# Changes to a nanobody against a DUF1573 protein

The target is a DUF1573 domain-containing protein from unclassified Alistipes, possibly just one domain of it.

Target sequence: MKTVKIACSLLGIAGVCLGWPGCGNGAASASPEIETDTLIDLGKFPISRDTVFNVVYRNAGTEPLQIDRIETTCGCLSVVSLRPRPLAPGDTASVRLRVHPVVPGYFEQEADLIAEGYDLPVRISVKGFGQNK

Starting nanobody, numbered sequentially along the chain: QVQLVESGGGLVQAGGSLRLSCAASGSIFSYNTMGWYRQAPGKERELVAAIDSDGSTEYADSVKGRFTISRDNAKNTVYLQMNSLKPEDTAVYYCNFSILIQEPNTLILKRYWGKGTPVTVSS

The predicted pose of the binder on its target:
Amino acid sequence: MKTVKIACSLLGIAGVCLGWPGCGNGAASASPEIETDTLIDLGKFPISRDTVFNVVYRNAGTEPLQIDRIETTCGCLSVVSLRPRPLAPGDTASVRLRVHPVVPGYFEQEADLIAEGYDLPVRISVKGFGQNK
Amino acid sequence: QVQLVESGGGLVQAGGSLRLSCAASGSIFSYNTMGWYRQAPGKERELVAAIDSDGSTEYADSVKGRFTISRDNAKNTVYLQMNSLKPEDTAVYYCNFSILIQEPNTLILKRYWGKGTPVTVSS
């Protein structure tokens, strides 16, 4: 049976489903088709304040795209905002991120963009060098 | 659990007007975005209008200038004023509420859907 992208409602698309929440039968085994920079280099940035920036992405797939979860590897990299509606094929949107550094020196953290209907994330690496200025 | 209750749909002649409303019941939330989608027979569900918590709006091109979305945050209610209705506007209209949930190292978007209210525009 082909993957069904109807949201995992209570219809039990997965093998054990009686309408059980969390059935993932519609989840793709791959990442969503997103065109974005996977490495963001902030260069030198101050540790005395937050640095806020956008990650621009494009829906390179053929179906509407919704990023509905973003996970980071450290609270020092956090999410400010994301698009709360599906993104049409070919369209662009942005995720707004924040670096909240606590110490000077090399910084490298990841943000995993997780789309509805996909098991595998798109990973964005964020690097730079925090300075005492 | 949140339940969304649409009202205001029905049968109207072309050129007429309808006002849809959708109220949340259950747990009280501060919603990030509220909106209306529609689905005509044989077609995919499409965005009609959305309104964010800061009042910013988005409309489908096919409804710009004819439809107006608004929200009442105190009542957790979203409205869609539909003017100059056309037979092409015939569909089931669904309201949508969403919130952003901030957890440690994770941001989650959660969306709630209404059961839909049918709108029929006769020529």

All structures and outcomes here are model predictions, and none has been checked by experiment.

1. What happens when the nanobody's Glu58 changes to Thr in CDR2 and Thr106 to His in CDR3? Predicted binding is reduced. The pose shifts, and Glu58's salt bridges to the target's Arg83 and Arg85 become hydrogen bonds, with new contact at Pro86. His106 meets the target's Glu71 as threonine did. The lost charge pairing may be the cost. The starting design remains the parent sequence.

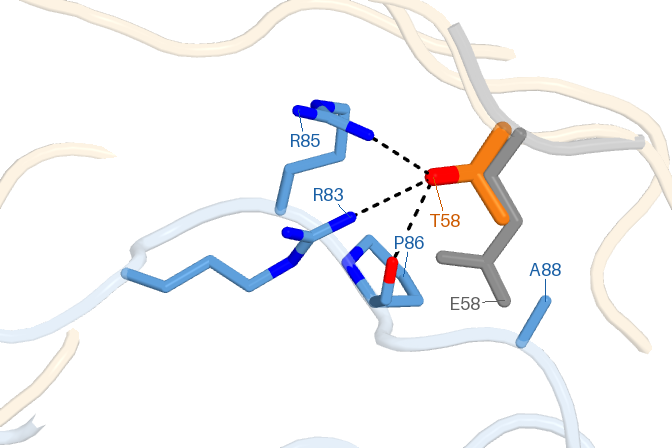
Glu58 to Thr near Arg83, Arg85 and Pro86, with the old binder laid onto the new pose (old side chain gray, new orange, target residues blue). The close-ups each come from a single predicted structure, whose polar contacts are dashed; only those that persist from model to model count as bonds in the text.

2. How does Asp52 to Arg in CDR2 fare with Leu109 to Pro in CDR3? This mutant ranks far lower and cannot be placed reliably on the target. Asp52 paired with the target's Arg85, which arginine could repel. Leu109 shared a backbone hydrogen bond with the target's Asp68, and proline, lacking an amide hydrogen, may disrupt it.

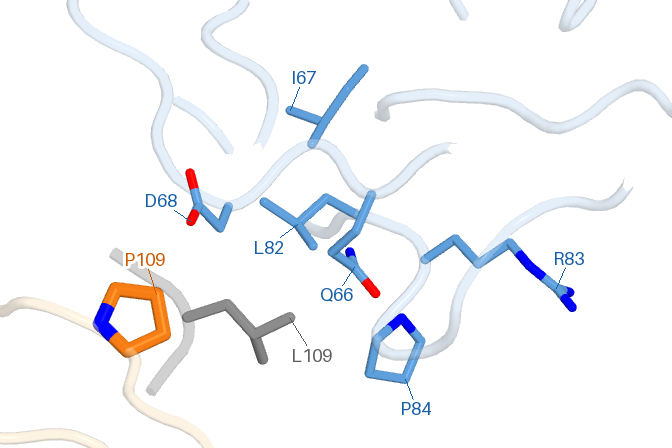
Leu109 to Pro, laid onto the earlier pose, near Gln66, Asp68, Leu82 and Pro84.

3. What about Leu107 to Gln and Ile108 to Leu, both in CDR3? The modelled interaction gets weaker. Gln107 keeps the backbone bond to the target's Ile70 and adds a hydrogen bond to Val79's backbone, but loses Leu82. Position 108 still rests against the target's Arg69. A polar amide probably suits the hydrophobic patch less well than leucine.

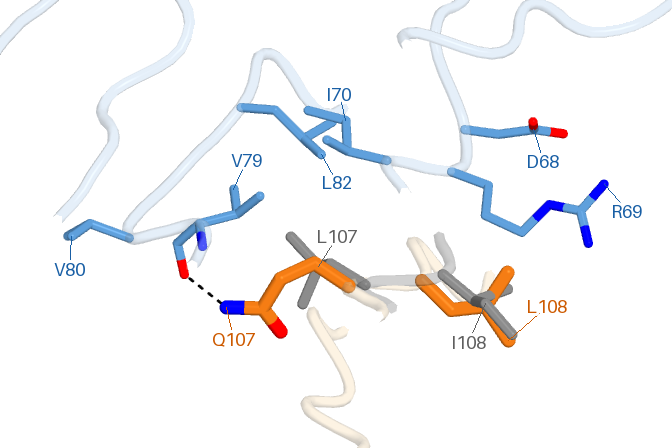
Leu107 to Gln and Ile108 to Leu near Arg69, Ile70, Val79 and Leu82.

4. What comes of Thr33 to Glu in CDR1 with Leu107 to Tyr? The pair is expected to enhance affinity. Glu33 turns a hydrogen bond with the target's Arg85 into a salt bridge, though Asp52 loses its own bridge there. Tyr107 keeps its backbone bond and lies against the target's Ser78 and Val79 instead of Val79 and Leu82. Charge pairing or the broad ring could explain the gain, and this mutant becomes the parent sequence.

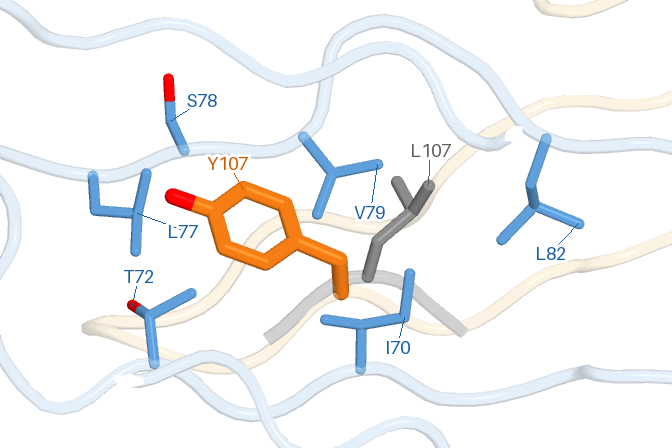
Leu107 to Tyr near Ile70, Ser78, Val79 and Leu82.

5. How do Asn32 to Leu in CDR1 and Ile108 to Tyr affect the design? Predicted binding is improved. Asn32 touched the target's Ser81 and hydrogen-bonded to Leu82's backbone, whereas leucine nestles against Ser81, Leu82 and Pro84. Tyr108 keeps the contact with the target's Arg69. Extra hydrophobic contact at 32 is a plausible cause, and both changes join the parent sequence.

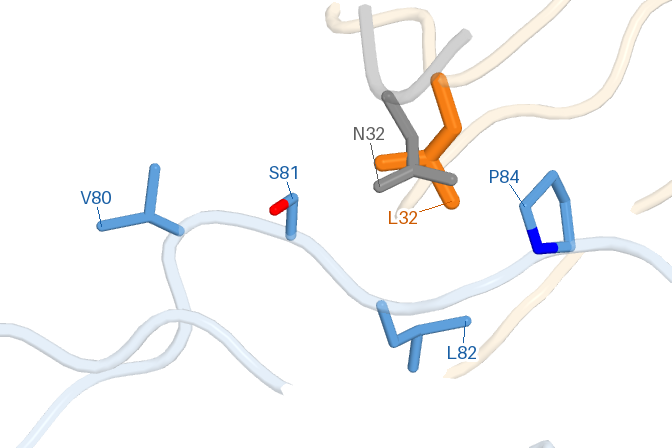
Asn32 to Leu near Ser81, Leu82 and Pro84.

6. What if Glu33 changes to Lys, and Leu100 to Tyr in CDR3? The combination is predicted to be very harmful, with no dependable binding arrangement. Lysine would put a positive charge where Glu33 paired with the target's Arg85. Tyrosine may also be too bulky where Leu100 met the target's Val79 and Leu82.

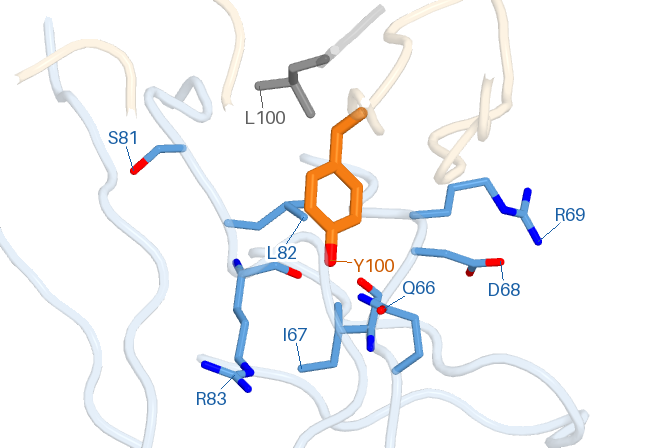
Leu100 to Tyr, laid onto the earlier pose, near Gln66 to Arg69 and Ser81 to Arg83.

7. Where do Leu32 to Ile, Glu58 to Arg, Leu100 to Ala and, in CDR3, Arg111 to Thr leave the design? It ranks much lower. Ile32 retains only the target's Pro84, and Arg58 puts a like charge beside Arg85. Ala100 no longer reaches Val79 or Leu82, while Thr111 gives up arginine's bonds to the target's Gln66, Pro84 and Glu116. Repulsion and lost contact probably both contribute.

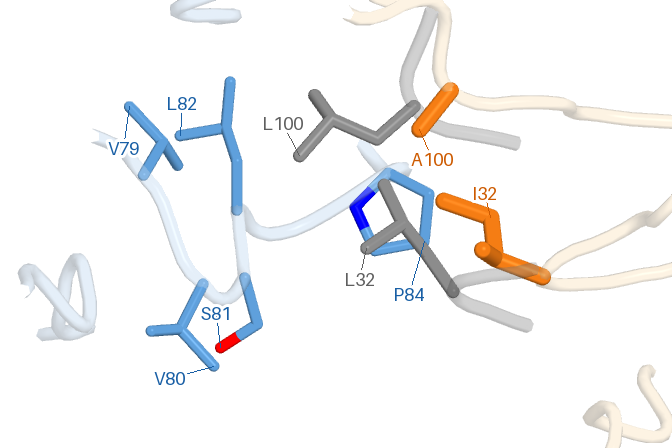
Leu32 to Ile and Leu100 to Ala near Val79, Ser81, Leu82 and Pro84.

8. What is the effect of Leu32 to Tyr with Leu109 to Phe? Predicted binding is essentially unchanged. Tyr32 touches the target's Ser81 and Pro84 and hydrogen-bonds to Leu82's backbone. Phe109 leaves the target's Gln66 and Asp68, backbone bond included, but keeps Leu82 and Pro84 and adds Arg83. Gains and losses seem to balance, and the parent sequence stays.

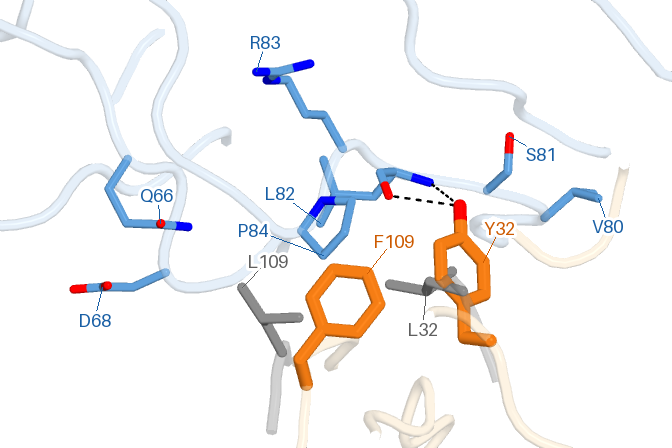
Leu109 to Phe and Leu32 to Tyr near Gln66, Asp68 and Ser81 to Pro84.

9. How does a mutant with Leu32 to Asp, Glu58 to Asp, Asn105 to Phe in CDR3 and Tyr108 to Arg compare? These changes are expected to reduce affinity. Asp32 loses hold of the target, and Arg108 brings positive charge close to the target's Arg69; either could explain the drop. Asp58 preserves the bridge to Arg85. Phe105 keeps the backbone bond to the target's Thr72 and trades a hydrogen bond to Gly75 for contact with Thr73 and Cys74.

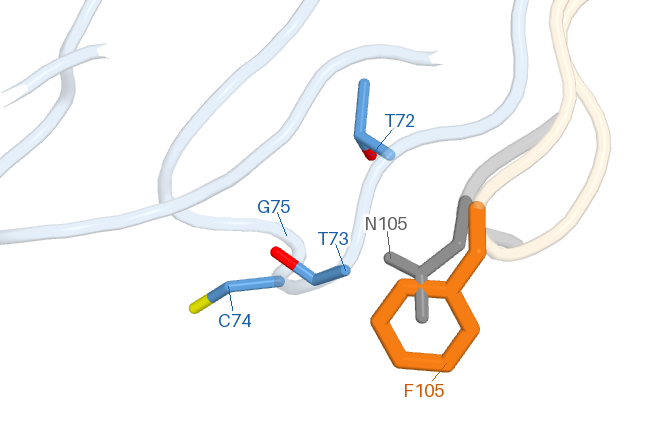
Asn105 to Phe near Thr72 to Gly75.

10. What follows from Leu32 to Lys, Thr106 to Asn, Tyr107 to Arg and Leu109 to Ile? Predicted binding is sharply reduced, and the complex is too uncertain to interpret. In the parent sequence, Thr106 touches the target's Arg69, and the other three cover largely nonpolar surface including Val79, Leu82 and Pro84. Positive charges at 32 and 107 may suit that surface poorly.

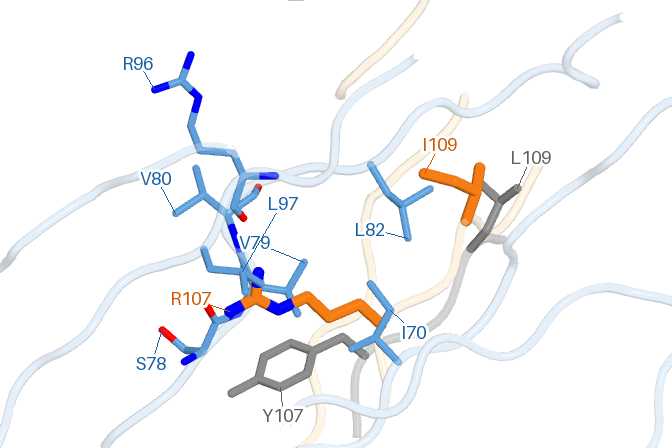
Leu109 to Ile and Tyr107 to Arg, laid onto the earlier pose, near Ile70, Val79, Leu82 and Arg96.

11. What about Ala50 to Pro in CDR2 together with Tyr107 to Arg? This mutant ranks far lower, and its placement is unreliable. Ala50 only grazes the target's Arg85, but proline could distort the nanobody's own backbone. Arginine removes the ring that lay against the target's Thr72, Ser78 and Val79. Both mutants with Arg107 fare badly, though neither isolates it.

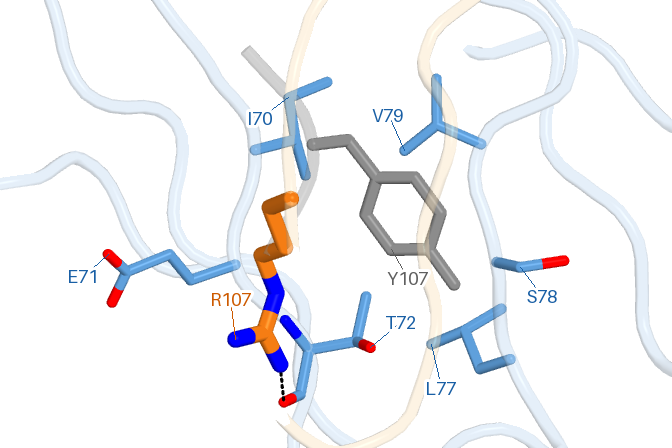
Tyr107 to Arg near Ile70, Thr72, Ser78 and Val79.

12. How do Ala50 to Asn, Ser98 to Asp in CDR3, Tyr107 to Phe and Arg111 to Gln play out? They are predicted to be very harmful, leaving no trustworthy model of the complex. Asp98 would put a charge where serine touched the target's nonpolar Pro84, and Gln111 cannot form a salt bridge with Glu116. Asn50 adds bulk near the target's Arg85, while Phe107 removes only a hydroxyl. The cause remains unresolved.

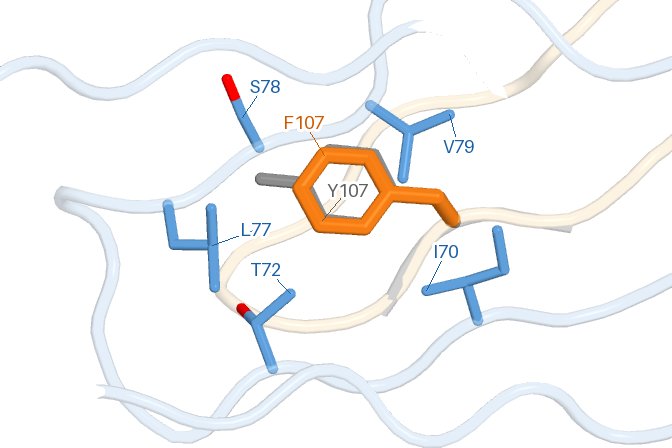
Tyr107 to Phe near Ile70, Thr72, Ser78 and Val79.

13. What does Tyr107 to Phe do alongside Tyr108 to Ile? The pair is predicted to be harmless, ranking about level with the parent sequence, which is retained. Phe107 reproduces tyrosine's contacts, and Ile108 still meets the target's Arg69. This suggests that neither the hydroxyl at 107 nor the ring at 108 is essential.

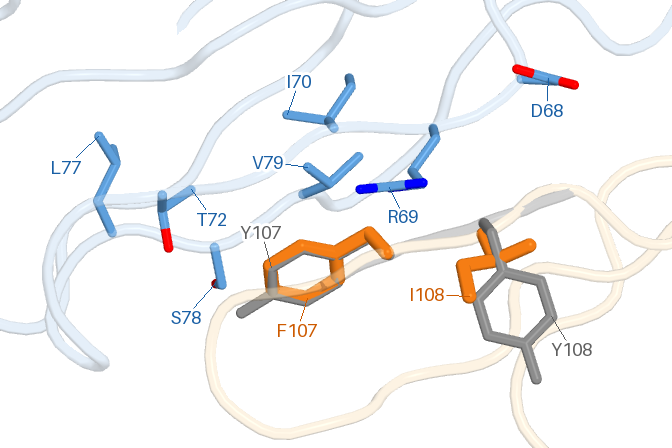
Tyr107 to Phe and Tyr108 to Ile near Arg69, Ile70, Ser78 and Val79.

14. What results from Leu32 to Pro, Ser98 to Leu, Tyr107 to Phe and Arg111 to Thr? The modelled interaction gets weaker. Pro32 and Thr111 both lose lasting contact with the target, and the nanobody's Leu109 loses its backbone bond to Asp68. Leu98 still touches the target's Pro84 and Phe107 keeps its contacts, so positions 32 and 111 are the likelier causes.

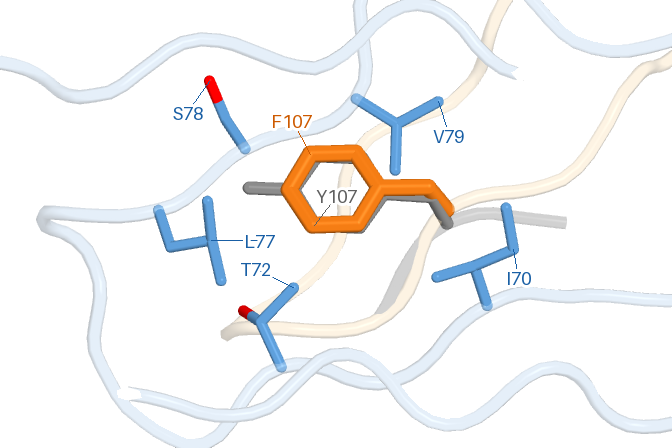
Tyr107 to Phe beside Ile70, Thr72, Ser78 and Val79.

15. How does Ser30 to Asn in CDR1 fare with Pro104 to Gly, Asn105 to Phe and Leu109 to Ile in CDR3? The mutant ranks higher and becomes the parent sequence. Phe105 keeps the backbone bond to the target's Thr72 and spreads over Thr73, Cys74 and Gly75. Ile109 holds Leu82 and Pro84 but loses Gln66 and Asp68, and the nanobody's Glu58 regains its bridge to Arg83. Positions 30 and 104 make no persistent contact before or after. The ring may help, perhaps aided by a more flexible loop, but no change is isolated.

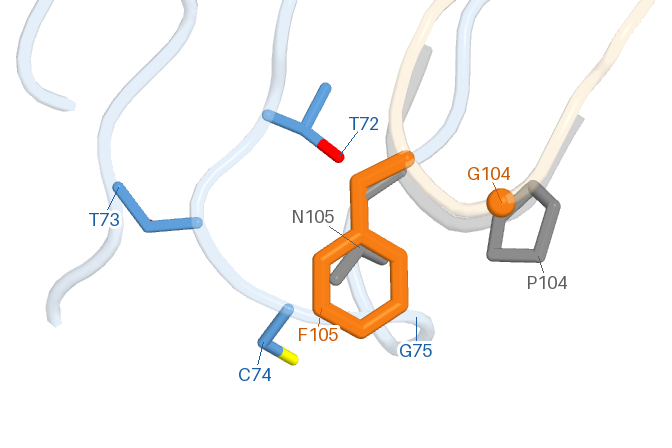
Asn105 to Phe and Pro104 to Gly near Thr72 to Gly75.

The best design carries the changes from mutants 4, 5 and 15. It ranks far higher than the start, and its interface is predicted with confidence.

Final sequence: QVQLVESGGGLVQAGGSLRLSCAASGSIFNYLEMGWYRQAPGKERELVAAIDSDGSTEYADSVKGRFTISRDNAKNTVYLQMNSLKPEDTAVYYCNFSILIQEGFTYYIKRYWGKGTPVTVSS

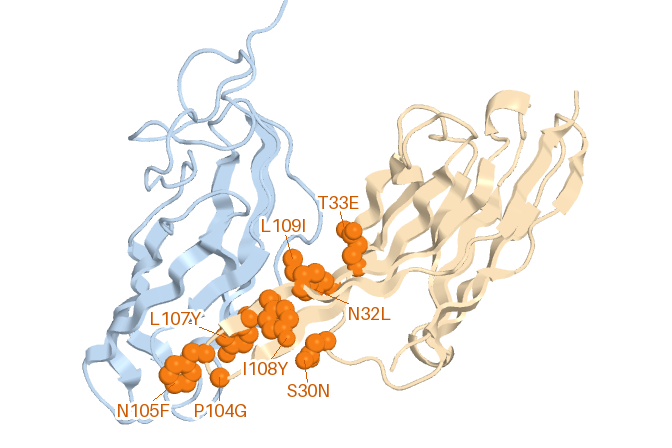
The final complex, with the target pale blue, the binder pale orange and side chains that differ from the start as orange spheres.

What does this target want from a binder? The predictions favor a CDR3 whose backbone pairs with the target's Ile70 and Thr72 through positions 107 and 105. They favor an aromatic ring at 107 over Ser78 and Val79, and possibly another at 105 over Thr73 to Gly75. Sizeable nonpolar side chains at binder positions 32, 100 and 109 cover the target's stretch from Val79 to Pro84. Acidic residues at 33 and 58 suit the target's Arg85 and Arg83, Arg111 appears worth keeping, and 108 accepts tyrosine or isoleucine against Arg69.

The predictions disfavor positive charge facing those target arginines, charged residues at 32 or 107, shrinking Leu100, and proline at 32, 50 or 109. Every mutant combines several changes, so each single-position preference is an inference.